# Substitutions in a minibinder against a bacterial UBP-type domain-containing protein

The target was a bacterial UBP-type domain-containing protein.

Target sequence: MSSCEHIERVAKADRKPVQPSGPGCKECLEMGSTWVHLRLCLECGHVGCCDHSPNRHATAHFRQTGHPVIKSYEPGETWAWCYVDQVAARSIPALPDETPTQHYTPP

Starting binder: SPKLRQELQDLFVKFHQEIGKLFPDLTPAQAYSFAAAAKAAKSSSAKAKAELRRLVARWRKSMAEHEKELGEDAGPDFVEFEFFVEDVKKL

This is the structural model for those sequences.
């Protein structure tokens, strides 16, 4: 049995899909900043920049909301991370709206 | 430290640029994808695989040193990179 219930919920193929907030980090697009990689919040669809980006908006979103699980929002990647339990799943089911077809480069 | 975070971002940008040089058939956007890089490496020559392993080893060491100096525990970006390290080892 997995030790992380948050990951277990998103590892199911019939999970409730989220609507991504946009084709880039929400806050970076609003302020005109850049990112390296994108993360999708599986609770609400927030798209935020990774911790190797200057602003680290995905982590800030967790700190502000407590939403536990992100997935990679990069093409061909299926891994997820739980901020609460600090564990990863190597692969979760890919849902079409939650999987970009291209790397979204910052403007 | 904002300075250390900027250095770490610069390392990741440069790492993806080096991947693009190693696999020139990748578009610039694809070079930023660890999944696309791993796929390209599976079909590459033994020389290209060896060069990728050396590149990954150098960057893994540099990234770990910067993250240790920041005093941060393993996070999603560390795990993302380590998944790529595992894929490269299987080449």
């Amino acid at each position: 049995m997995s030790s992380c219930e948050h990951i277990e919920r998103v590892a199911k193929a019939d999970r409730k899909p989220v609507q991504p907030s946009g084709p880039g980090c929400k806050e970076c697009l609003e302020m005109g900043s850049t990112w390296v990689h994108l993360r999708l919040c599986l609770e609400c669809g927030h798209v935020g920049c990774c911790d190797h980006s200057p602003n680290r908006h995905a982590t800030a979103h967790f700190r502000q909301t407590g939403h536990p699980v992100i997935k990679s929002y990069e093409p061909g990647e299926t891994w997820a991370w739980c901020y609460v339990d600090q564990v990863a799943a190597r692969s979760i089911p890919a849902l079409p709206d939650e999987t970009p077809t291209q790397h979204y480069t910052p403007p | 430290s904002p300075k250390l975070r900027q250095e770490l971002q610069d390392l990741f940008v440069k790492f993806h640029q080096e991947i693009g040089k190693l696999f020139p058939d990748l578009t610039p956007a694809q070079a930023y994808s660890f999944a696309a890089a791993a796929k390209a490496a599976k079909s590459s020559s033994a020389k290209a695989k060896a060069e990728l392993r050396r590149l990954v080893a150098r960057w893994r060491k540099s990234m770990a040193e910067h993250e240790k100096e920041l005093g941060e525990d393993a996070g999603p970006d560390f795990v993302e990179f380590e998944f790529f390290v595992e894929d490269v080892k299987k080449l």

Every structure and outcome here reflects a computational prediction of the interface, and none was measured at the bench.

## Helix 5 and other contact helices

Given p.Phe34Ser + p.Asp77Glu, binding was expected to be weaker than for the starting design, which remained the reference. Binder Phe34, in helix 3, had rested against target His37, whereas serine only grazed target Glu77. In helix 5, the binder's new glutamate kept the salt bridge to target Arg39 but lost the contact with Cys50 and the hydrogen bond to His52. Either substitution could have been responsible.

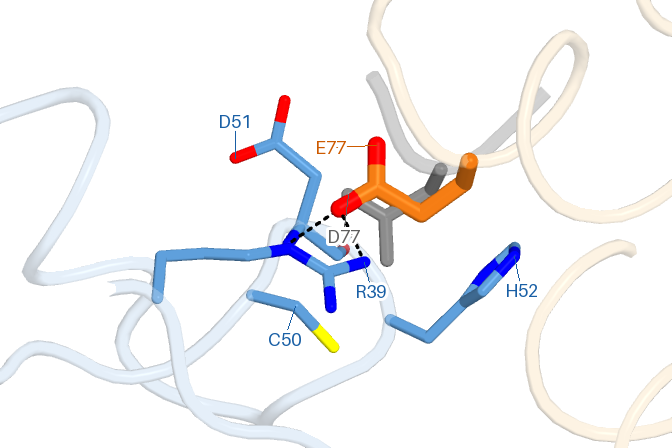
Close-up of p.Asp77Glu, with the old side chain gray, the new one orange, and target Arg39, Cys50, Asp51 and His52 blue. Here and below, any dashes link polar atoms that lie close in one sampled model; the description keeps to bonds found in a majority of the models.

Predicted binding after p.Pro76Val was weaker. At the start of helix 5, binder Pro76 had nestled against target Ile70, Trp79 and Trp81, and valine reached only the tryptophans. Both residues are nonpolar, so the shape or rigidity of the proline ring probably mattered.

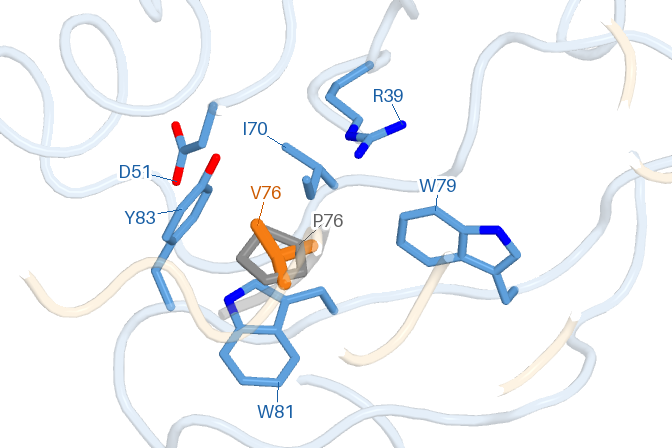
The p.Pro76Val site with target residues including Ile70, Trp79 and Trp81.

Introducing p.Gln9Met + p.Pro76Trp gave a decline in modelled binding. In helix 1, methionine retained glutamine's contacts with target Ser53 and Pro54 but dropped Val36 and His52. Binder Trp76 kept proline's partners and added others, including hydrogen bonds to target Asp51 and Tyr83. The larger footprint did not make a better design, although the cost could not be assigned to either substitution.

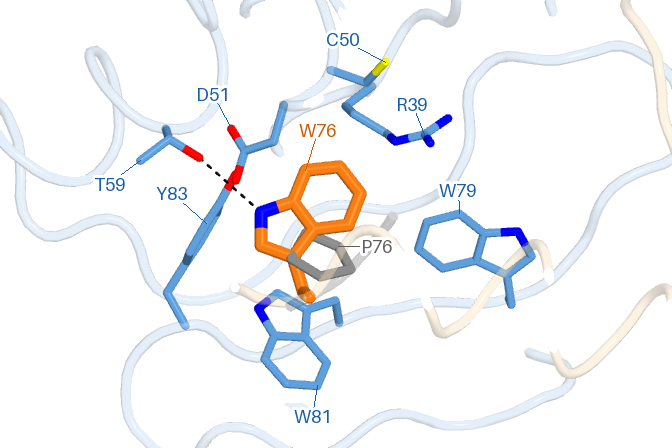
The p.Pro76Trp site with target residues including Asp51, Trp79, Trp81 and Tyr83.

## Around target His52

The substitution p.Leu8His improved predicted binding and was carried forward in a new reference. Binder Leu8, in helix 1, had simply leaned against target His52. Histidine kept that contact and added a hydrogen bond, suggesting that a polar ring suited this partner. Nearby, binder Phe12 gained contact with target His37.

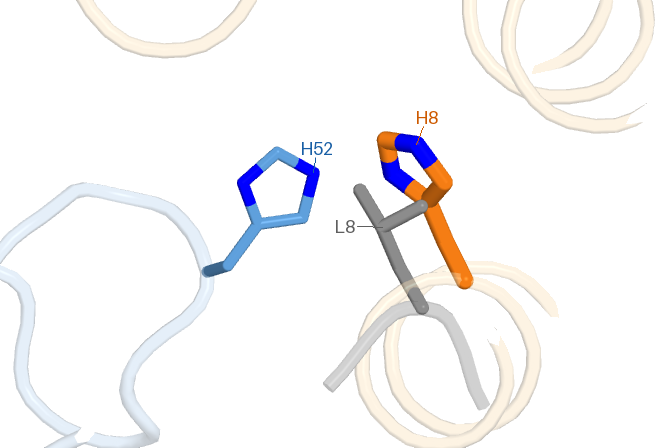
The p.Leu8His site with target His52.

The next variant was p.Asp77Trp. Relative to the reference, its predicted affinity was sharply lowered. Binder Asp77 had formed a salt bridge with target Arg39 and hydrogen bonds to the backbone of Asp51 and His52 and to the His52 side chain. Tryptophan merely lay against His52, its bulky ring apparently unable to replace a small carboxylate in this polar network.

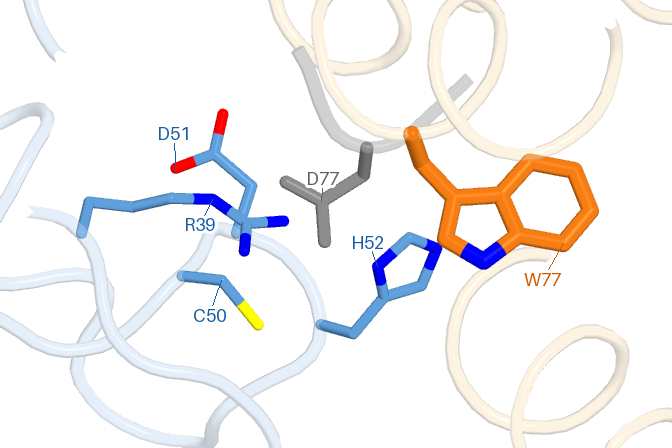
The p.Asp77Trp site with target Arg39, Cys50, Asp51 and His52.

Given p.Phe12Arg, the expected binding was essentially unaltered, and the reference was kept. In helix 1, binder Phe12 had touched target Val36, His37 and His52, while arginine reached only His52. New hydrogen bonds elsewhere, to target Pro75, Glu77 and Arg90, may have compensated, or the lost contacts may have contributed little.

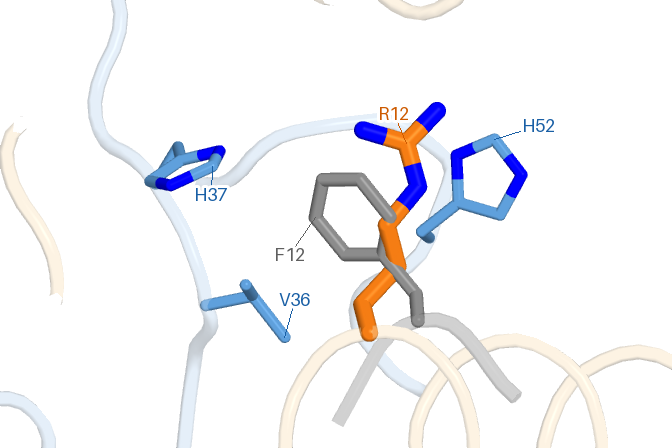
The p.Phe12Arg site with target Val36, His37 and His52.

Computed binding after p.His8Thr + p.Asp77Arg was weaker. Binder Thr8 had no lasting target contact, giving up histidine's hydrogen bond to His52. The charge reversal at binder position 77 removed the salt bridge to target Arg39 and placed a positive charge near target Arg56. Both changes looked unfavorable, but their effects could not be separated.

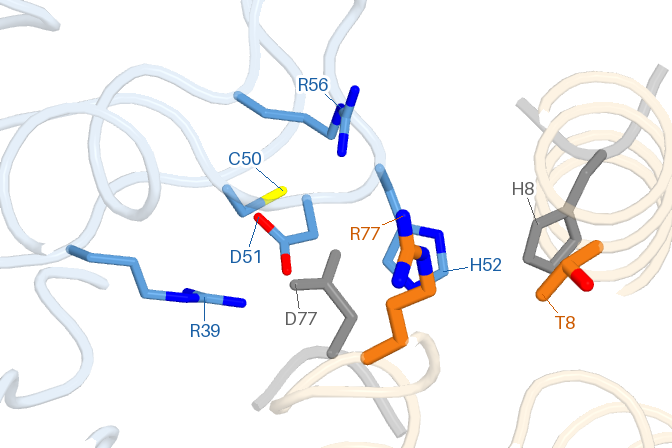
The sites of p.His8Thr + p.Asp77Arg with target Arg39, Cys50, Asp51, His52 and Arg56.

## In and around the target's tryptophan patch

Introducing p.Pro76Asp + p.Phe83Ile produced a large decline in predicted binding. Binder Asp76 kept proline's neighbors and gained a salt bridge to target Arg39, but its charge sat near target Asp51 and against a largely nonpolar surface. Farther along helix 5, Ile83 retained phenylalanine's contact with target Trp79 and lost Arg90. The misplaced charge, the missing rings or both may have outweighed the new bridge.

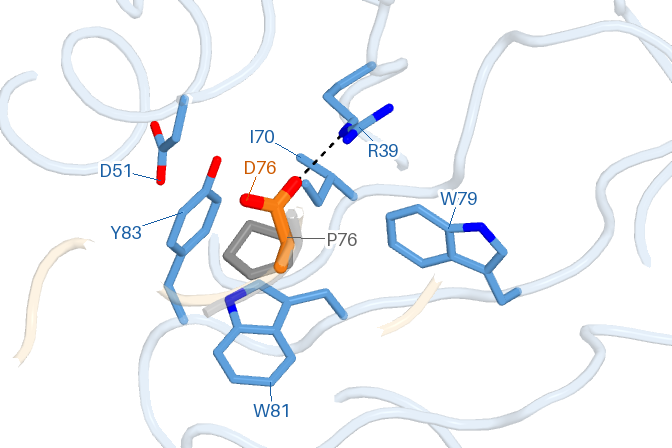
The p.Pro76Asp site with target residues including Arg39, Asp51, Ile70, Trp79 and Trp81.

The substitution p.Asp73Ser had no appreciable effect on modelled binding and was not retained. Binder Asp73, in the loop before helix 5, had no steady partner, and serine only brushed target Gln86, consistent with a peripheral position.

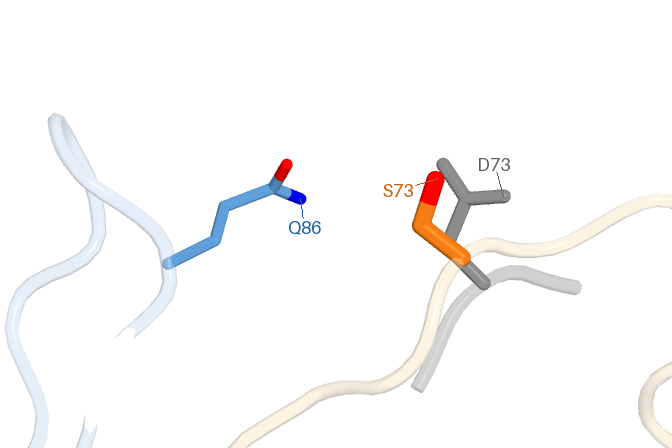
The p.Asp73Ser site with target Gln86.

Next came p.Phe34Val + p.Val79Trp, for which computed affinity fell far below the reference. Binder Val34 lost phenylalanine's contact with target His37 and made a backbone hydrogen bond to target Glu77. The binder's new tryptophan in helix 5 met the same target residues as valine had, Trp81 and Ala88, so its bulk brought no new partners. Crowding there and loss of the Phe34 ring were both possible causes.

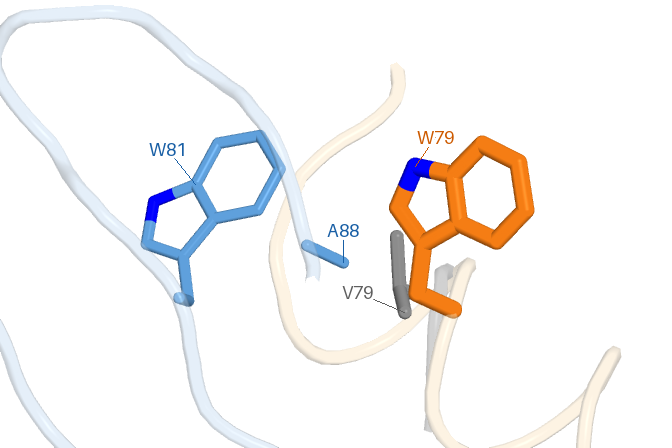
The p.Val79Trp site with target Trp81 and Ala88.

Given p.Pro76Tyr, binding was expected to be greatly diminished. Tyrosine lost proline's contacts with target Ile70, Trp79 and Trp81, making only a backbone hydrogen bond to Asp51. Binder Asp77 also lost a hydrogen bond to target His52, and binder Glu72 its salt bridge to Arg56. These wider changes suggested that the binder had shifted on the target.

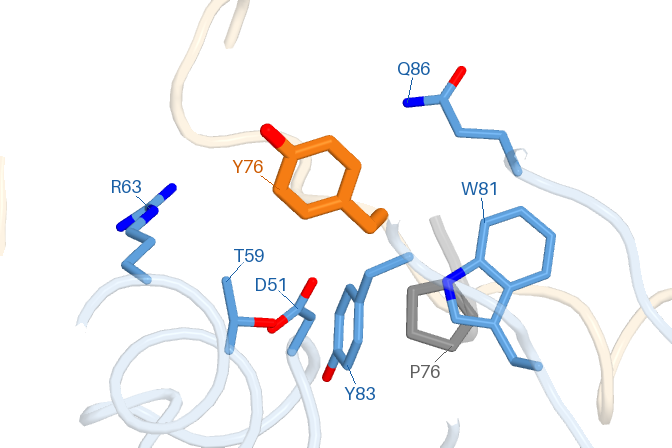
The p.Pro76Tyr site, with the old binder laid onto the new pose and target residues including Asp51, Trp81 and Tyr83.

## Target His37 and the surrounding surface

Predicted binding after p.Phe12His + p.Tyr32Leu was weaker. Binder His12 gained a hydrogen bond to target His52 but gave up Val36 and His37. In helix 2, Leu32 preserved the backbone hydrogen bond to target His37 while touching His103 in place of Val36. Neither position now covered Val36, a plausible shared cost.

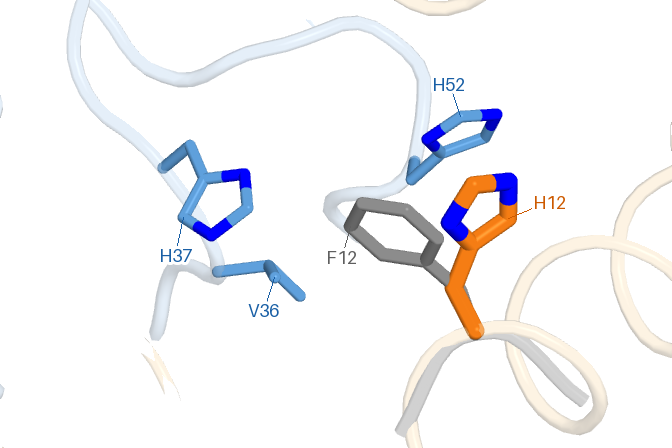
The p.Phe12His site with target Val36, His37 and His52.

Introducing p.Phe12Ile gave no real shift in computed binding, so phenylalanine stayed. Like arginine before it, isoleucine touched target His52 and lost Val36 and His37. Tolerance of such different side chains suggested that binder position 12 did not require an aromatic ring.

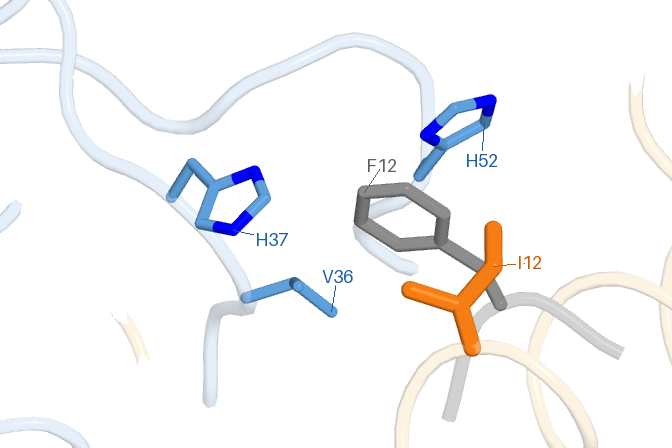
The p.Phe12Ile site with target Val36, His37 and His52.

The pair p.Gln9His + p.Glu80Gln improved predicted binding, and both joined His8 in the reference. In helix 5, binder Glu80 had formed a salt bridge with target Arg39 but sat near the negative charge of target Glu77. Neutral glutamine, which both donates and accepts hydrogen bonds, bonded to target His37, Arg39 and Glu77 while staying against Trp79.

Binder His9 remained beside target Pro54 and hydrogen-bonded to the backbone of His52, where Gln9 had used that of Ser53. Binder His8 lost its own hydrogen bond to His52. Relief of charge repulsion was an attractive explanation for the gain, but neither substitution was tested alone.

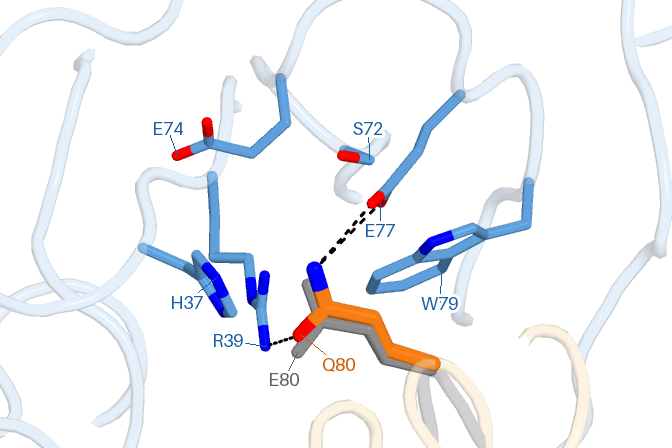
The p.Glu80Gln site with target residues including His37, Arg39, Glu77 and Trp79.

The following variant combined p.Tyr32Trp + p.Pro76Ser. Relative to the new reference, its modelled affinity was greatly lowered. Binder Trp32 stayed with target Val36 and His37, adding a hydrogen bond to the Val36 backbone but losing His103. Binder Ser76, like valine earlier, no longer reached target Ile70. This fitted a preference for proline, although Trp32 may also have contributed.

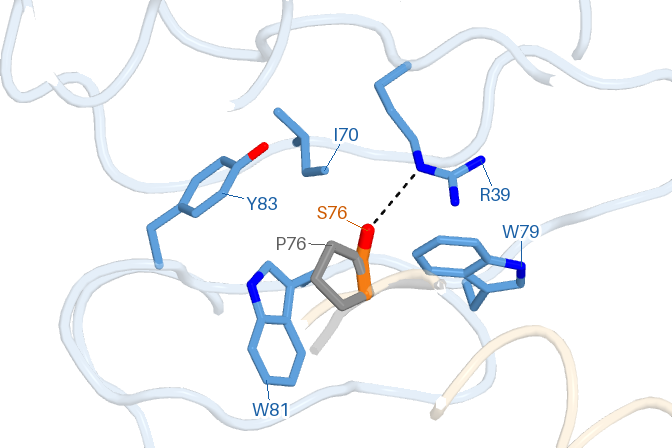
The p.Pro76Ser site with target residues including Ile70, Trp79 and Trp81.

Given p.Gln80Val, the expected binding was diminished. Valine kept the contact with target Trp79 but could not make glutamine's hydrogen bonds to His37, Arg39 and Glu77. Nonpolar contact alone seemed insufficient here.

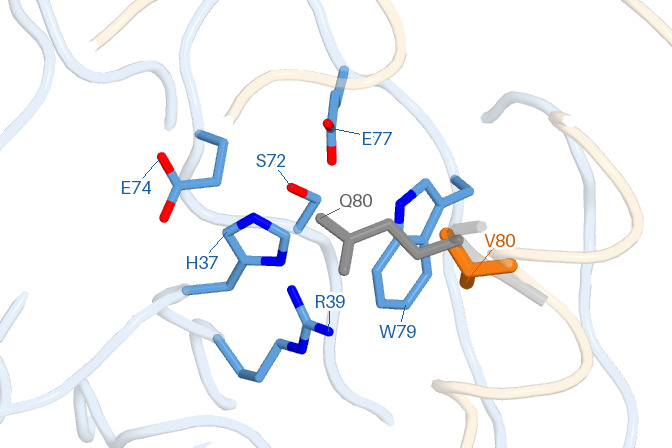
The p.Gln80Val site with target residues including His37, Arg39, Glu77 and Trp79.

Modelled binding after p.Phe34Arg was much weaker. Arginine lost the contact with target His37 and made a backbone hydrogen bond to target Glu77, with no salt bridge to it. Serine and valine had also lost His37, and this single substitution supported the inference that the binder's Phe34 ring was important.

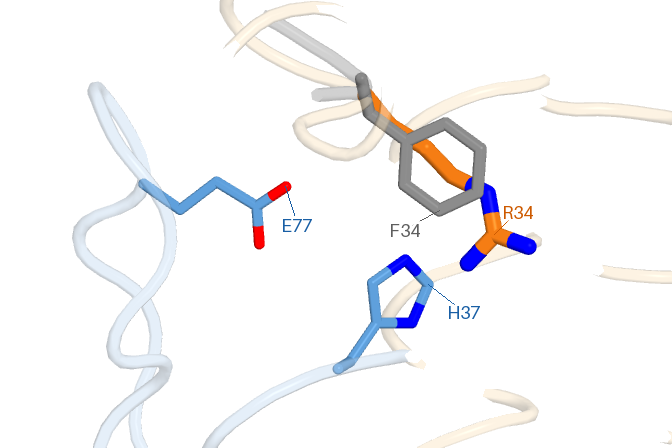
The p.Phe34Arg site with target His37 and Glu77.

## Around target Arg39

Introducing p.Gly75Thr + p.Asp77Tyr brought a steep decline in predicted binding. Binder loop position 75 only skimmed target Trp81, before and after. Binder Tyr77 lay against target His52 without aspartate's hydrogen bonds or its salt bridge to Arg39, and binder His16 parted from target His37. The resemblance to p.Asp77Trp pointed toward position 77, though losing glycine's flexibility could also have mattered.

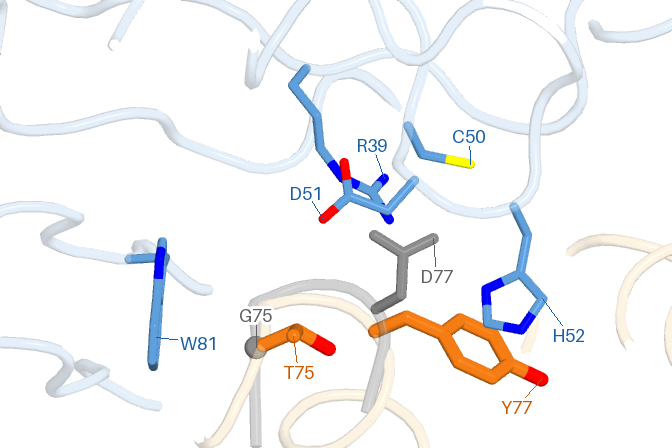
The sites of p.Gly75Thr + p.Asp77Tyr with target Arg39, Cys50, Asp51, His52 and Trp81.

The substitution p.Gln80Phe weakened computed binding. The ring contacted target Arg39, Trp79, Ala80 and Trp81 but, like valine, lacked glutamine's hydrogen bonds, the likely common cost. It may also have displaced its neighbors, since binder Pro76 lost target Trp79 and binder Val79 lost target Trp81.

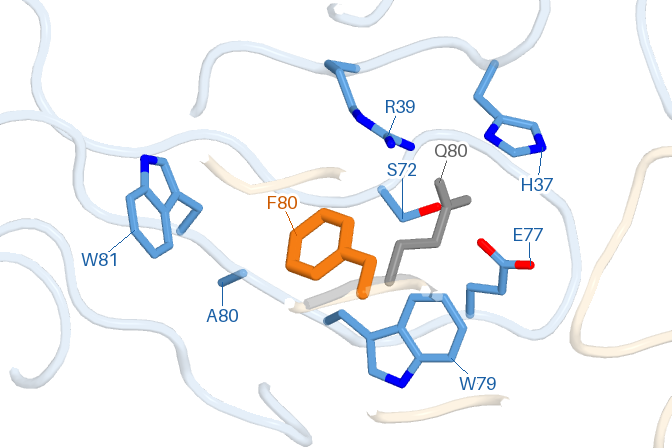
The p.Gln80Phe site with target residues including His37, Arg39, Glu77, Trp79 and Trp81.

## The whole interface

The best design carried p.Leu8His + p.Gln9His + p.Glu80Gln. Its predicted binding was far better than that of the starting design, and its interface was modelled with confidence.

Final binder: SPKLRQEHHDLFVKFHQEIGKLFPDLTPAQAYSFAAAAKAAKSSSAKAKAELRRLVARWRKSMAEHEKELGEDAGPDFVQFEFFVEDVKKL

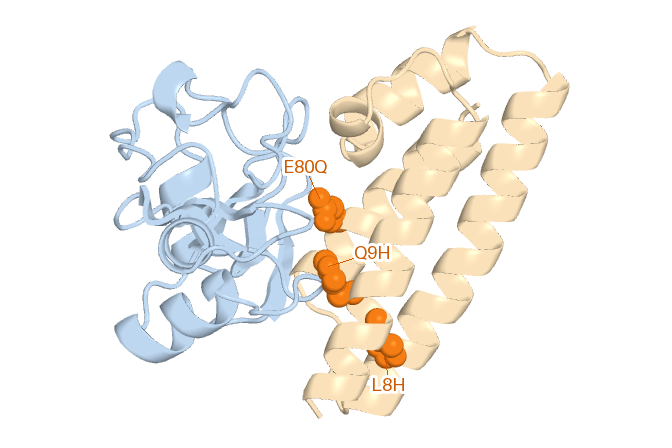
The final complex, with the target pale blue, the binder pale orange and side chains that differ from the start as orange spheres.

The predictions favored an interface built around binder helix 5. They preferred a compact, rigid Pro76 against target Ile70, Trp79 and Trp81, and a short, acidic Asp77 linking target Arg39 to the Cys50–His52 loop. At binder position 80 they favored a neutral amide able to hydrogen-bond with target His37, Arg39 and Glu77. Binder Val79 and Phe83 extended the nonpolar contact, although neither was varied alone.

Outside that helix, the predictions favored aromatic Phe34 against target His37. Histidine helped at binder position 8, though its hydrogen bond did not persist, and His9 was supported only together with Gln80. Binder positions 12 and 73 tolerated the single substitutions tried.

The changes to avoid, by these predictions, were replacing binder Pro76 or Phe34, putting bulky or positive side chains at position 77, and making position 80 hydrophobic. Every variant that introduced tryptophan, tyrosine or phenylalanine fared worse, suggesting that this surface rewarded matched shape and hydrogen bonding over added bulk.